# Mutations in a minibinder against a YbjN domain-containing protein

The target was a YbjN domain-containing protein from Cyanophyceae.

Target sequence: MATTLPQIAHYLDERGWKYKLDEENNCIITGVKAKNVENFWLVINLMENGEYFQMVAPQLLTGVKDHVYKGVLFQTLLALSWETKMVRWEYNQLDGEVRASIEFPLEDGGLTQRQFDRCLNMLIQLVDELAMPRLKTVLETGEDPNQKELGERLLLSLQEILPDGSLGLLEQAIAARKQRGIS

Starting binder sequence: SGEDERSFSAESFEWISEFDDELRARGYKMDKEMVSLMVNFLARNFEELLEIENDEELERLVEKFIRWLARR

Structure prediction before any mutation:
């Protein structure tokens, strides 16, 4: 059965998330409290009568159209898209918007809670913990800080292949190492 | 889980809905393009949105949005 907007809203309800359901435009607007960057919006579009799904974090960067480090920024956006699953980074040359999106066809298949949660969690983690700190450093310095980001990208890749629970142990080990390095 | 840690409050989304309603009351068509502009504006004015407590504050933010549209 084709996926419906109320079904996606139900997936957000199951997470305790709040949102605006816009049935006229066949979309859901929700927001993310970020830990490392500014809060950001998510727009979830359901297109083609429930057959096409898109999740977008819009306006993650603005005002970069004429930035002195624009070339390095674009290179970094492409690198991010290459290095991570599902998420692509997009630049609108007309107004300078940078956004991140996940999209794919559903056709006559339904979107499941687990698929939705994986998209949502991946997009949030990438934007908040990996991509935006890296992009802001590029805008500030003109250089792509790749060492810290490489470790985190490897963690995201390992989420797919590791047995359940193994990722939590790896994350704890990484956190413990960082804490020892600080003290 | 992700519910409390990562989500905005119900009150914030009630004000977003009223923002949309106020634009419609002022004659704006809230198609996908206008919704995108609204979201972009509210992303730039997040703290002001989160601090709205009454209709007068909402109307001031709506008027700020309308001025922002006119300057584009």
């Amino acid at each position: 059965m084709a996926t419906t907007l109320p079904q996606i809203a139900h997936y957000l309800d199951e997470r305790g998330w709040k949102y605006k359901l816009d049935e006229e435009n066949n979309c859901i607007i929700t927001g993310v409290k970020a830990k490392n960057v500014e809060n950001f919006w998510l727009v979830i579009n359901l297109m083609e009568n429930g057959e096409y799904f898109q999740m977008v974090a819009p306006q993650l960067l603005t005002g970069v159209k004429d930035h002195v480090y624009k070339g390095v920024l674009f290179q970094t956006l492409l690198a991010l898209s290459w290095e991570t699953k599902m998420v692509r980074w997009e630049y609108n040359q007309l107004d300078g918007e940078v956004r991140a999106s996940i999209e794919f066809p559903l056709e006559d298949g339904g979107l499941t809670q687990r698929q939705f949660d994986r998209c949502l969690n991946m997009l949030i983690q990438l934007v908040d913990e990996l991509a935006m700190p890296r992009l802001k450093t590029v805008l500030e310095t003109g250089e792509d800080p790749n060492q810290k980001e490489l470790g985190e990208r490897l963690l995201l890749s390992l989420q797919e292949i590791l047995p359940d629970g193994s990722l939590g142990l790896l994350e704890q080990a990484i956190a413990a190492r960082k804490q020892r390095g600080i003290s | 889980s992700g519910e409390d840690e990562r989500s905005f409050s119900a009150e914030s989304f009630e004000w977003i809905s009223e923002f949309d309603d106020e634009l419609r009351a002022r004659g704006y068509k809230m198609d996908k393009e206008m919704v995108s502009l609204m979201v972009n504006f509210l992303a730039r004015n997040f703290e002001e949105l989160l601090e709205i407590e009454n209709d007068e504050e909402l109307e001031r933010l709506v008027e700020k949005f309308i001025r922002w549209l006119a300057r584009r």

All structures and binding outcomes described here came from computation, and none was measured.

## K32N + V35I

Both mutations fell in helix 2 of the binder. K32 lay against target N25 and hydrogen-bonded to both N25 and N45, while V35 only grazed target D22, N25 and I29.

Computed binding went down, and the starting design remained the current lead. The mutant could not be placed reliably on the target. Asparagine may have been too short to replace lysine's interactions, but the effects of the two mutations could not be separated.

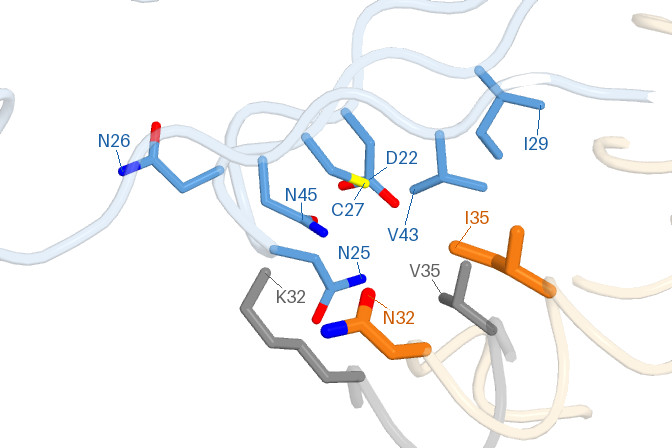
K32N + V35I near target D22, N25, I29 and N45, with old side chains in gray, new ones in orange and target residues in blue. Dashes in these pictures mark polar contacts in a single prediction; some don't hold up in repeat predictions, and the text doesn't count them.

## A43S

Binder A43, in helix 2, made only glancing contact with target W41. Serine added a hydroxyl to this small side chain.

The calculation favored the mutant, which became the current lead. S43 rested against target Q59, while binder K32 lost a hydrogen bond to the backbone of target N25. A small polar residue plausibly suited the neighboring glutamine, although no new hydrogen bond appeared.

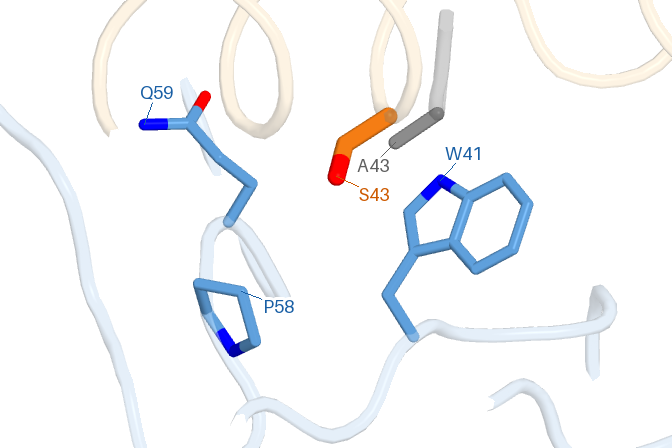
A43S with target W41, P58 and Q59.

## G2Q

G2, in the binder's N-terminal loop, lightly brushed target G16.

Glutamine here was predicted to impair binding and was not kept. Q2 found no lasting partner on the target. Glycine's backbone freedom may have helped the loop settle, but the contacts gave no clear explanation.

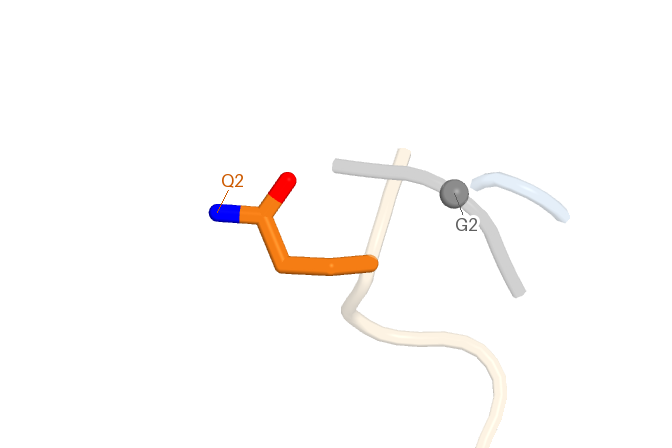
G2Q, with no target residue near enough to be drawn.

## F46M

In binder helix 2, F46 lay against target N39, F40 and W41. Methionine exchanged its rigid ring for a flexible, still hydrophobic chain.

Computed binding went up, and F46M was carried forward. M46 touched the same target residues, so a change of partners did not explain the gain. The flexible chain may have followed that surface more closely.

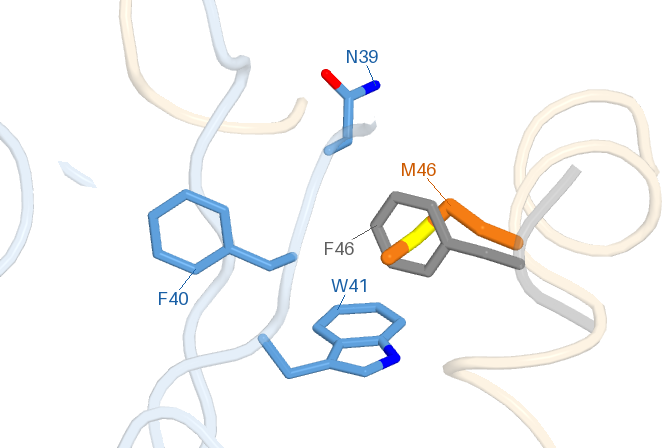
F46M beside target N39, F40 and W41.

## S7E

S7, in the binder's N-terminal loop, sat against target W17 and hydrogen-bonded to the backbone of target K18.

Glutamate was strongly disfavored by the calculation, and the current lead kept serine. No dependable bound structure emerged. A longer, charged side chain probably fitted poorly so close to the target backbone, and it could not donate a hydrogen bond as serine could.

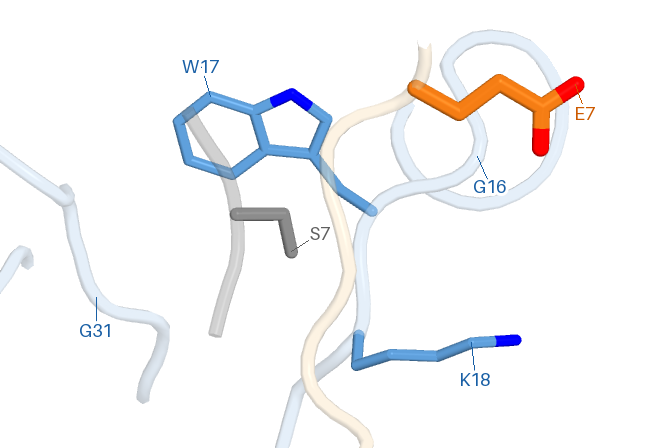
S7E laid onto the earlier design's pose, with target G16, W17, K18 and G31.

## F13I + S43A

F13, in binder helix 1, contacted target K18, Y19, T30 and W41. S43, in helix 2, touched target Q59 and was changed back to alanine.

The pair was predicted to improve binding, and both mutations entered the current lead. I13 lay along target K18, Y19 and K20, A43 retained the Q59 contact, and binder F8 gained a backbone-to-backbone hydrogen bond with target G31. The smaller isoleucine may have let the adjacent loop settle against the target strand. Serine's earlier advantage at position 43 pointed toward F13I as the helpful change, but it was never tested alone.

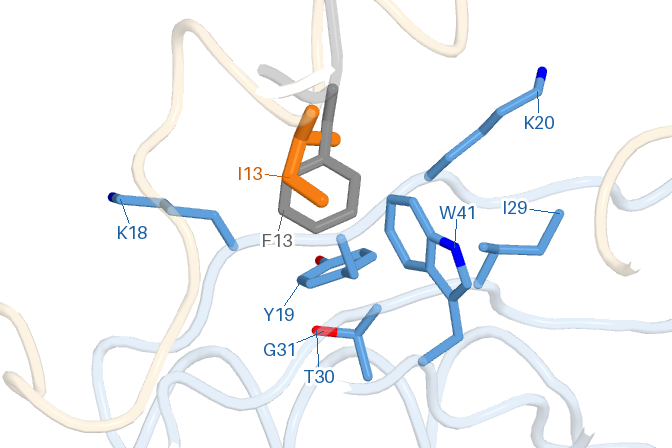
F13I among target residues including K18, Y19, K20, T30 and W41.

## F8R

Besides its backbone hydrogen bond to target G31, binder loop residue F8 nestled among target G31, V32, K33, N39 and W41.

With arginine, computed binding went down sharply, so F8 stayed. The mutant's placement on the target was uncertain. Arginine likely failed to reproduce the ring's nonpolar packing and would have brought a positive charge near target K33.

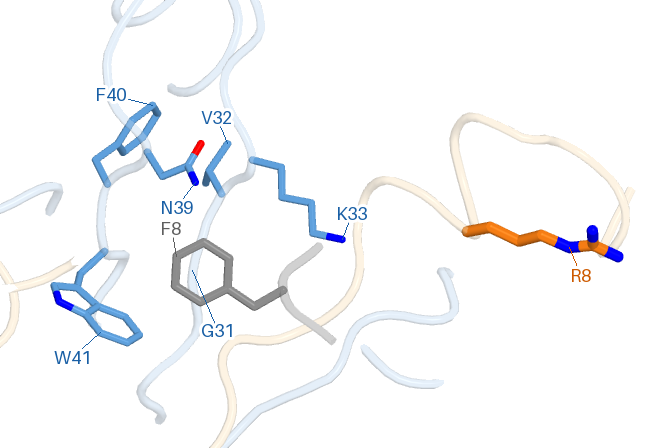
F8R superimposed on the earlier design's pose, near target G31, V32, K33, N39 and W41.

## A43H

In the current lead, A43 of helix 2 touched target Q59. Histidine put a polar ring in place of its methyl group.

The calculation disfavored this mutant, and it was set aside. H43 contacted target W41 and Q59 and hydrogen-bonded to the Q59 backbone. Among other shifts, binder M46 lost contact with target N39. The ring may have disturbed neighboring packing by more than its own interactions repaid.

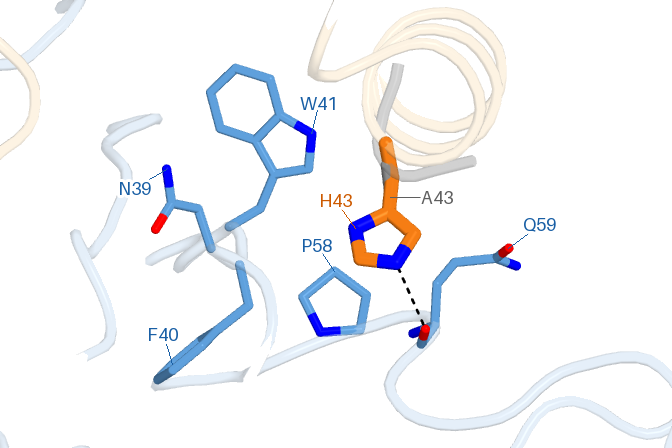
A43H with target N39, F40, W41, P58 and Q59.

## S17F

Binder S17, in helix 1, scarcely reached target K20. Phenylalanine was much larger and nonpolar.

The mutation was predicted to impair binding and was dropped. F17 leaned on target K20, binder D20 formed a salt bridge with that lysine, and binder V39 reached target V43. However, binder D4 lost its backbone hydrogen bond with target G16. Accommodating the ring may have shifted the binder at the expense of its N-terminal loop.

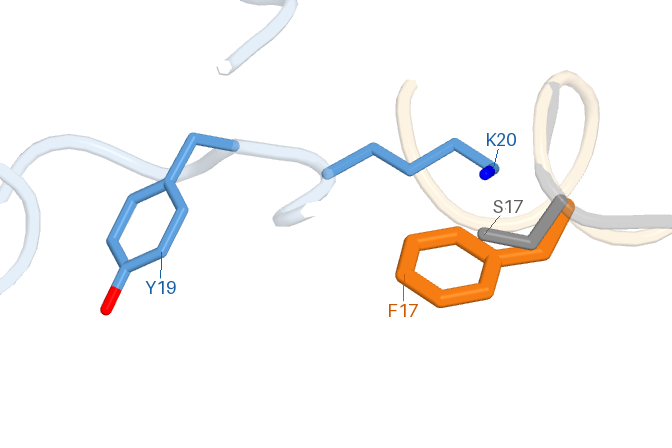
S17F beside target Y19 and K20.

## S7M + N40Y

Binder loop residue S7 touched target W17 and hydrogen-bonded to the K18 backbone, while N40, in binder helix 2, lay against target Q59.

Computed binding went down, and neither mutation was kept. M7 contacted target G16 and W17 without the K18 hydrogen bond, and Y40 stayed on Q59. Binder R6 gained contacts with target I124 and E129, but binder D4 and R6 lost hydrogen bonds to the backbones of target G16 and K33, respectively. This suggested that methionine displaced the loop, although N40Y's share in the outcome remained unknown.

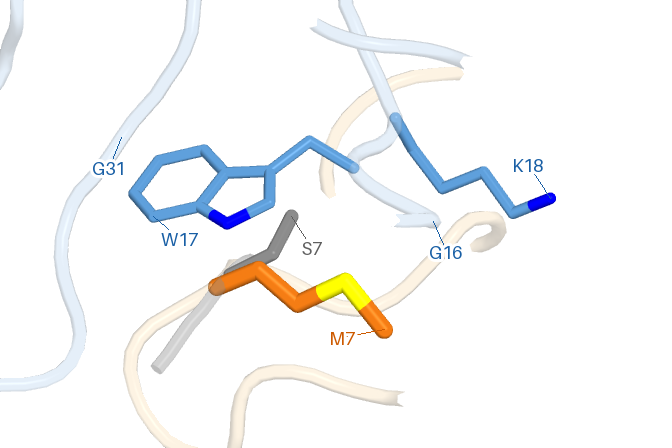
S7M with target G16, W17, K18 and G31.

## S7Q

Here binder S7, the loop's contact with target W17 and the K18 backbone, became glutamine, a longer neutral residue also able to donate hydrogen bonds.

The calculation strongly disfavored the mutant, leaving the current lead unchanged. Q7 touched target W17 and hydrogen-bonded to the backbones of G16 and K18. Yet binder D4 lost its backbone bond to G16, and binder I13 came away from target K20. Hydrogen bonding at position 7 was apparently not enough, and serine's small size probably mattered too.

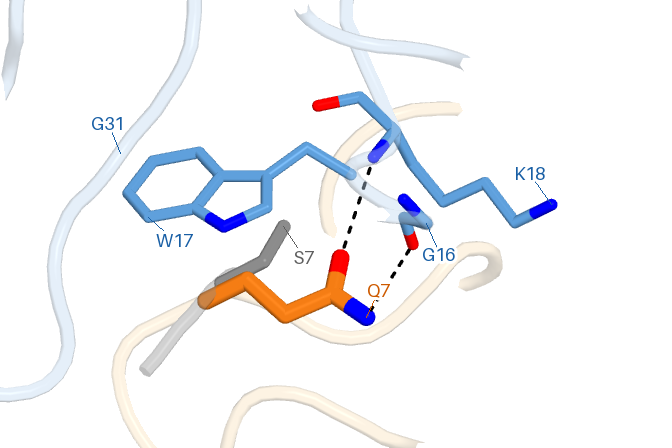
S7Q near target G16, W17, K18 and G31.

## D20Q

D20, in binder helix 1, rested against target K20. Glutamine removed its negative charge and lengthened the side chain.

Computed binding stayed about the same, and D20 was retained. Q20 only skimmed target K20, which binder S17 now contacted, and the salt bridge between binder R24 and target E24 disappeared. These charged interactions seemed to contribute little overall, perhaps because water competed for them.

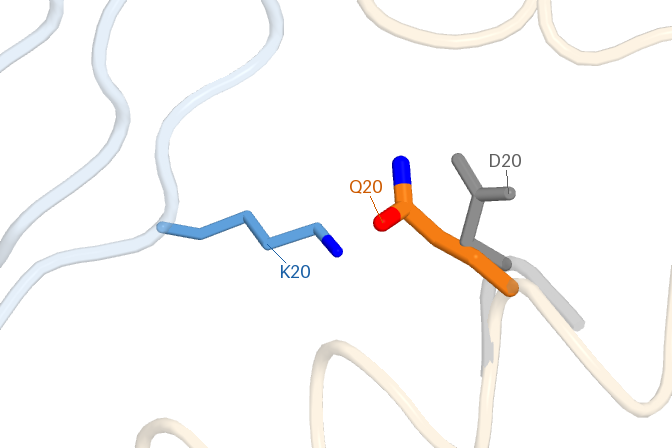
D20Q beside target K20.

## S1N

The binder's first residue, S1, hydrogen-bonded to the backbone of target D13 and touched target E14.

Asparagine was neither favored nor disfavored by the calculation and was not adopted. N1 made no persistent target contact, and binder D4 lost a hydrogen bond to target W17. Chain ends are often mobile, which may explain why these losses had so little effect.

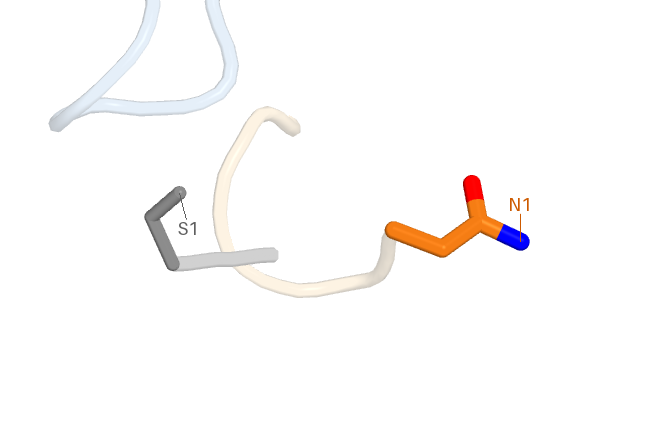
S1N, with the old binder laid onto the new pose and no target residue close enough to show.

## S7L

Leucine placed a branched, nonpolar side chain in the binder loop where S7 had met target W17 and the K18 backbone.

It was predicted to impair binding severely, and serine stayed. L7 still touched target W17 but lacked the K18 hydrogen bond. Binder D4 lost hydrogen bonds to target G16 and W17, and binder R6 lost one to target K33 while gaining contacts with I124 and E129. As with the other replacements for S7, extra bulk probably kept the loop from seating properly.

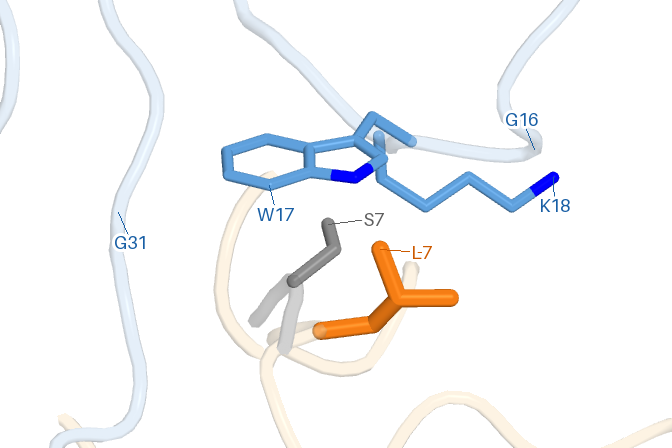
S7L alongside target G16, W17, K18 and G31.

## I16L

In binder helix 1, I16 contacted target W41. Leucine preserved its size and hydrophobicity but moved the branch point away from the backbone.

Computed binding went up, making this mutant the current lead. L16 reached target K20 and I29 as well as W41. Binder D20 gained a salt bridge with K20, though it also approached the like-charged target D22. Leucine's shape likely filled this patch better, and its greater preference for helices may have helped.

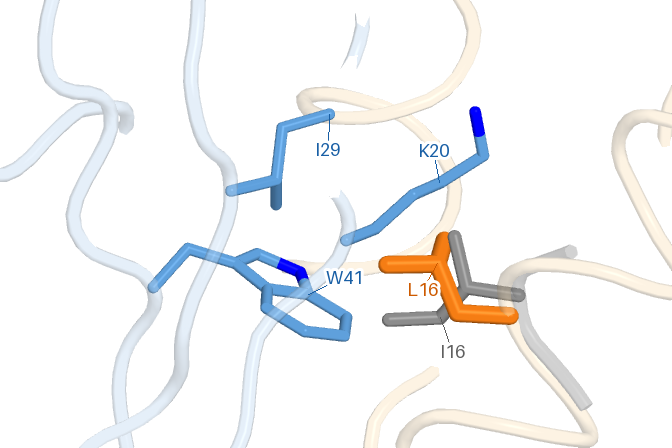
I16L with target K20, I29 and W41.

## L49F

L49, in binder helix 2, also lay against target W41.

Phenylalanine was favored by the calculation and joined the current lead. F49 kept the W41 contact, binder V39 gained one with target I29, and binder N40 hydrogen-bonded to target E97, while binder F8 lost touch with target K33. The broader aromatic surface may have suited the tryptophan and adjusted how helix 2 sat.

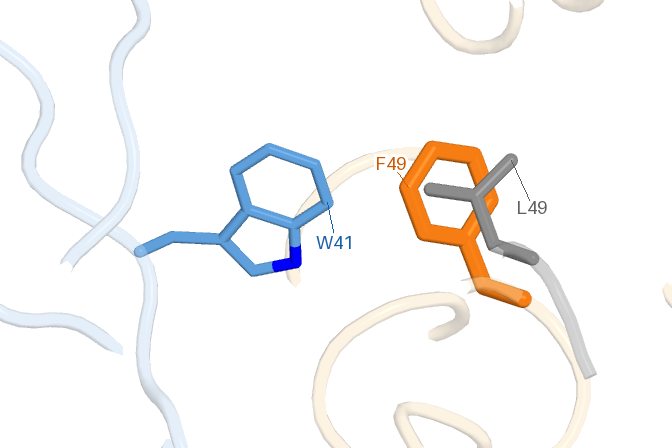
L49F beside target W41.

## D20V

Binder D20 now lay against target K20 and formed a salt bridge with it, but was also near the negative target D22. Valine made this helix 1 position nonpolar.

Predicted binding was essentially unchanged, so the current lead stood. V20 still touched K20, and binder V39 reached target V43. Losing an attraction and a repulsion together may have roughly balanced out, consistent with the tolerance for glutamine here.

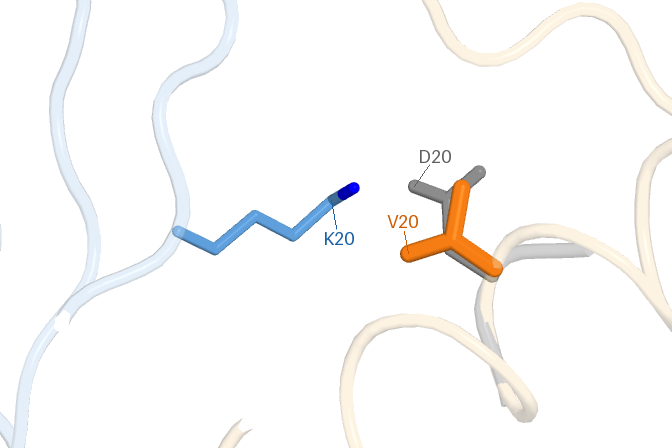
D20V next to target K20.

## A43P

Binder A43, which touched target Q59 from within helix 2, was replaced by proline.

Computed binding went down steeply, and alanine was kept. P43 made a backbone hydrogen bond to target W41, and binder R44 gained contacts with target E38 and Q59. However, binder M46 left target N39 and F40, and binder F49 left W41. Proline lacks the backbone NH that a helix needs, so it probably distorted helix 2 and displaced these hydrophobic residues.

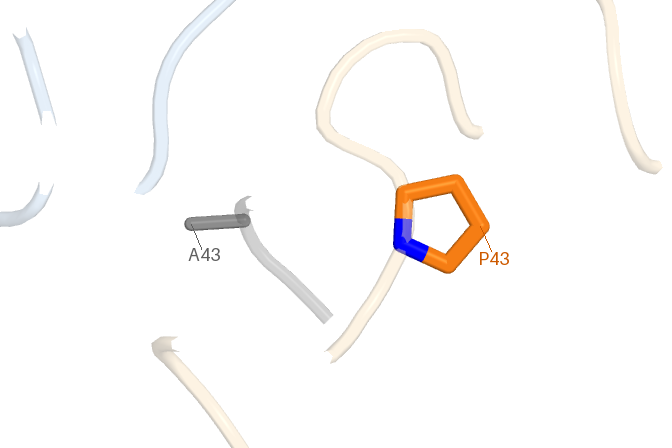
A43P, with the old binder superimposed on the new pose and no target residue near enough to be drawn.

## The final design and what the target wanted

The best design overall carried F13I + I16L + F46M + L49F, with position 43 back at alanine. It was predicted to bind far better than the start, and its interface was modelled with confidence.

Final binder sequence: SGEDERSFSAESIEWLSEFDDELRARGYKMDKEMVSLMVNFLARNMEEFLEIENDEELERLVEKFIRWLARR

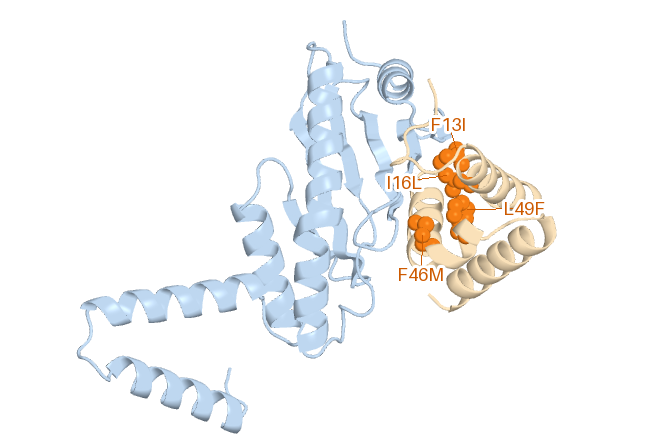
The whole final complex, with the target in pale blue, the binder in pale orange and side chains that differ from the start as orange spheres.

The predictions favored hydrophobic side chains gathered around target W41, supplied by binder F8, L16, V39, L42, M46 and F49. Shape seemed to matter more than size: leucine was preferred at 16, flexible methionine at 46 and an aromatic ring at 49. Binder I13, favored as part of a pair, extended the packing along target K18 to K20.

They also favored an N-terminal loop hydrogen-bonded to the target backbone through binder D4, R6, S7 and F8, with glycine retained at 2, small polar serine at 7 and phenylalanine at 8. Binder position 43 suited alanine or serine beside target Q59, while positions 1 and 20 tolerated the replacements tried.

The changes to avoid most, according to the calculation, were larger residues at binder position 7, arginine at 8 and proline at 43. Rings at 17 or 43 and the K32N + V35I pair were disfavored as well. Added contacts generally brought no predicted benefit when they came at the cost of the loop's backbone hydrogen bonds or the hydrophobic packing of helix 2.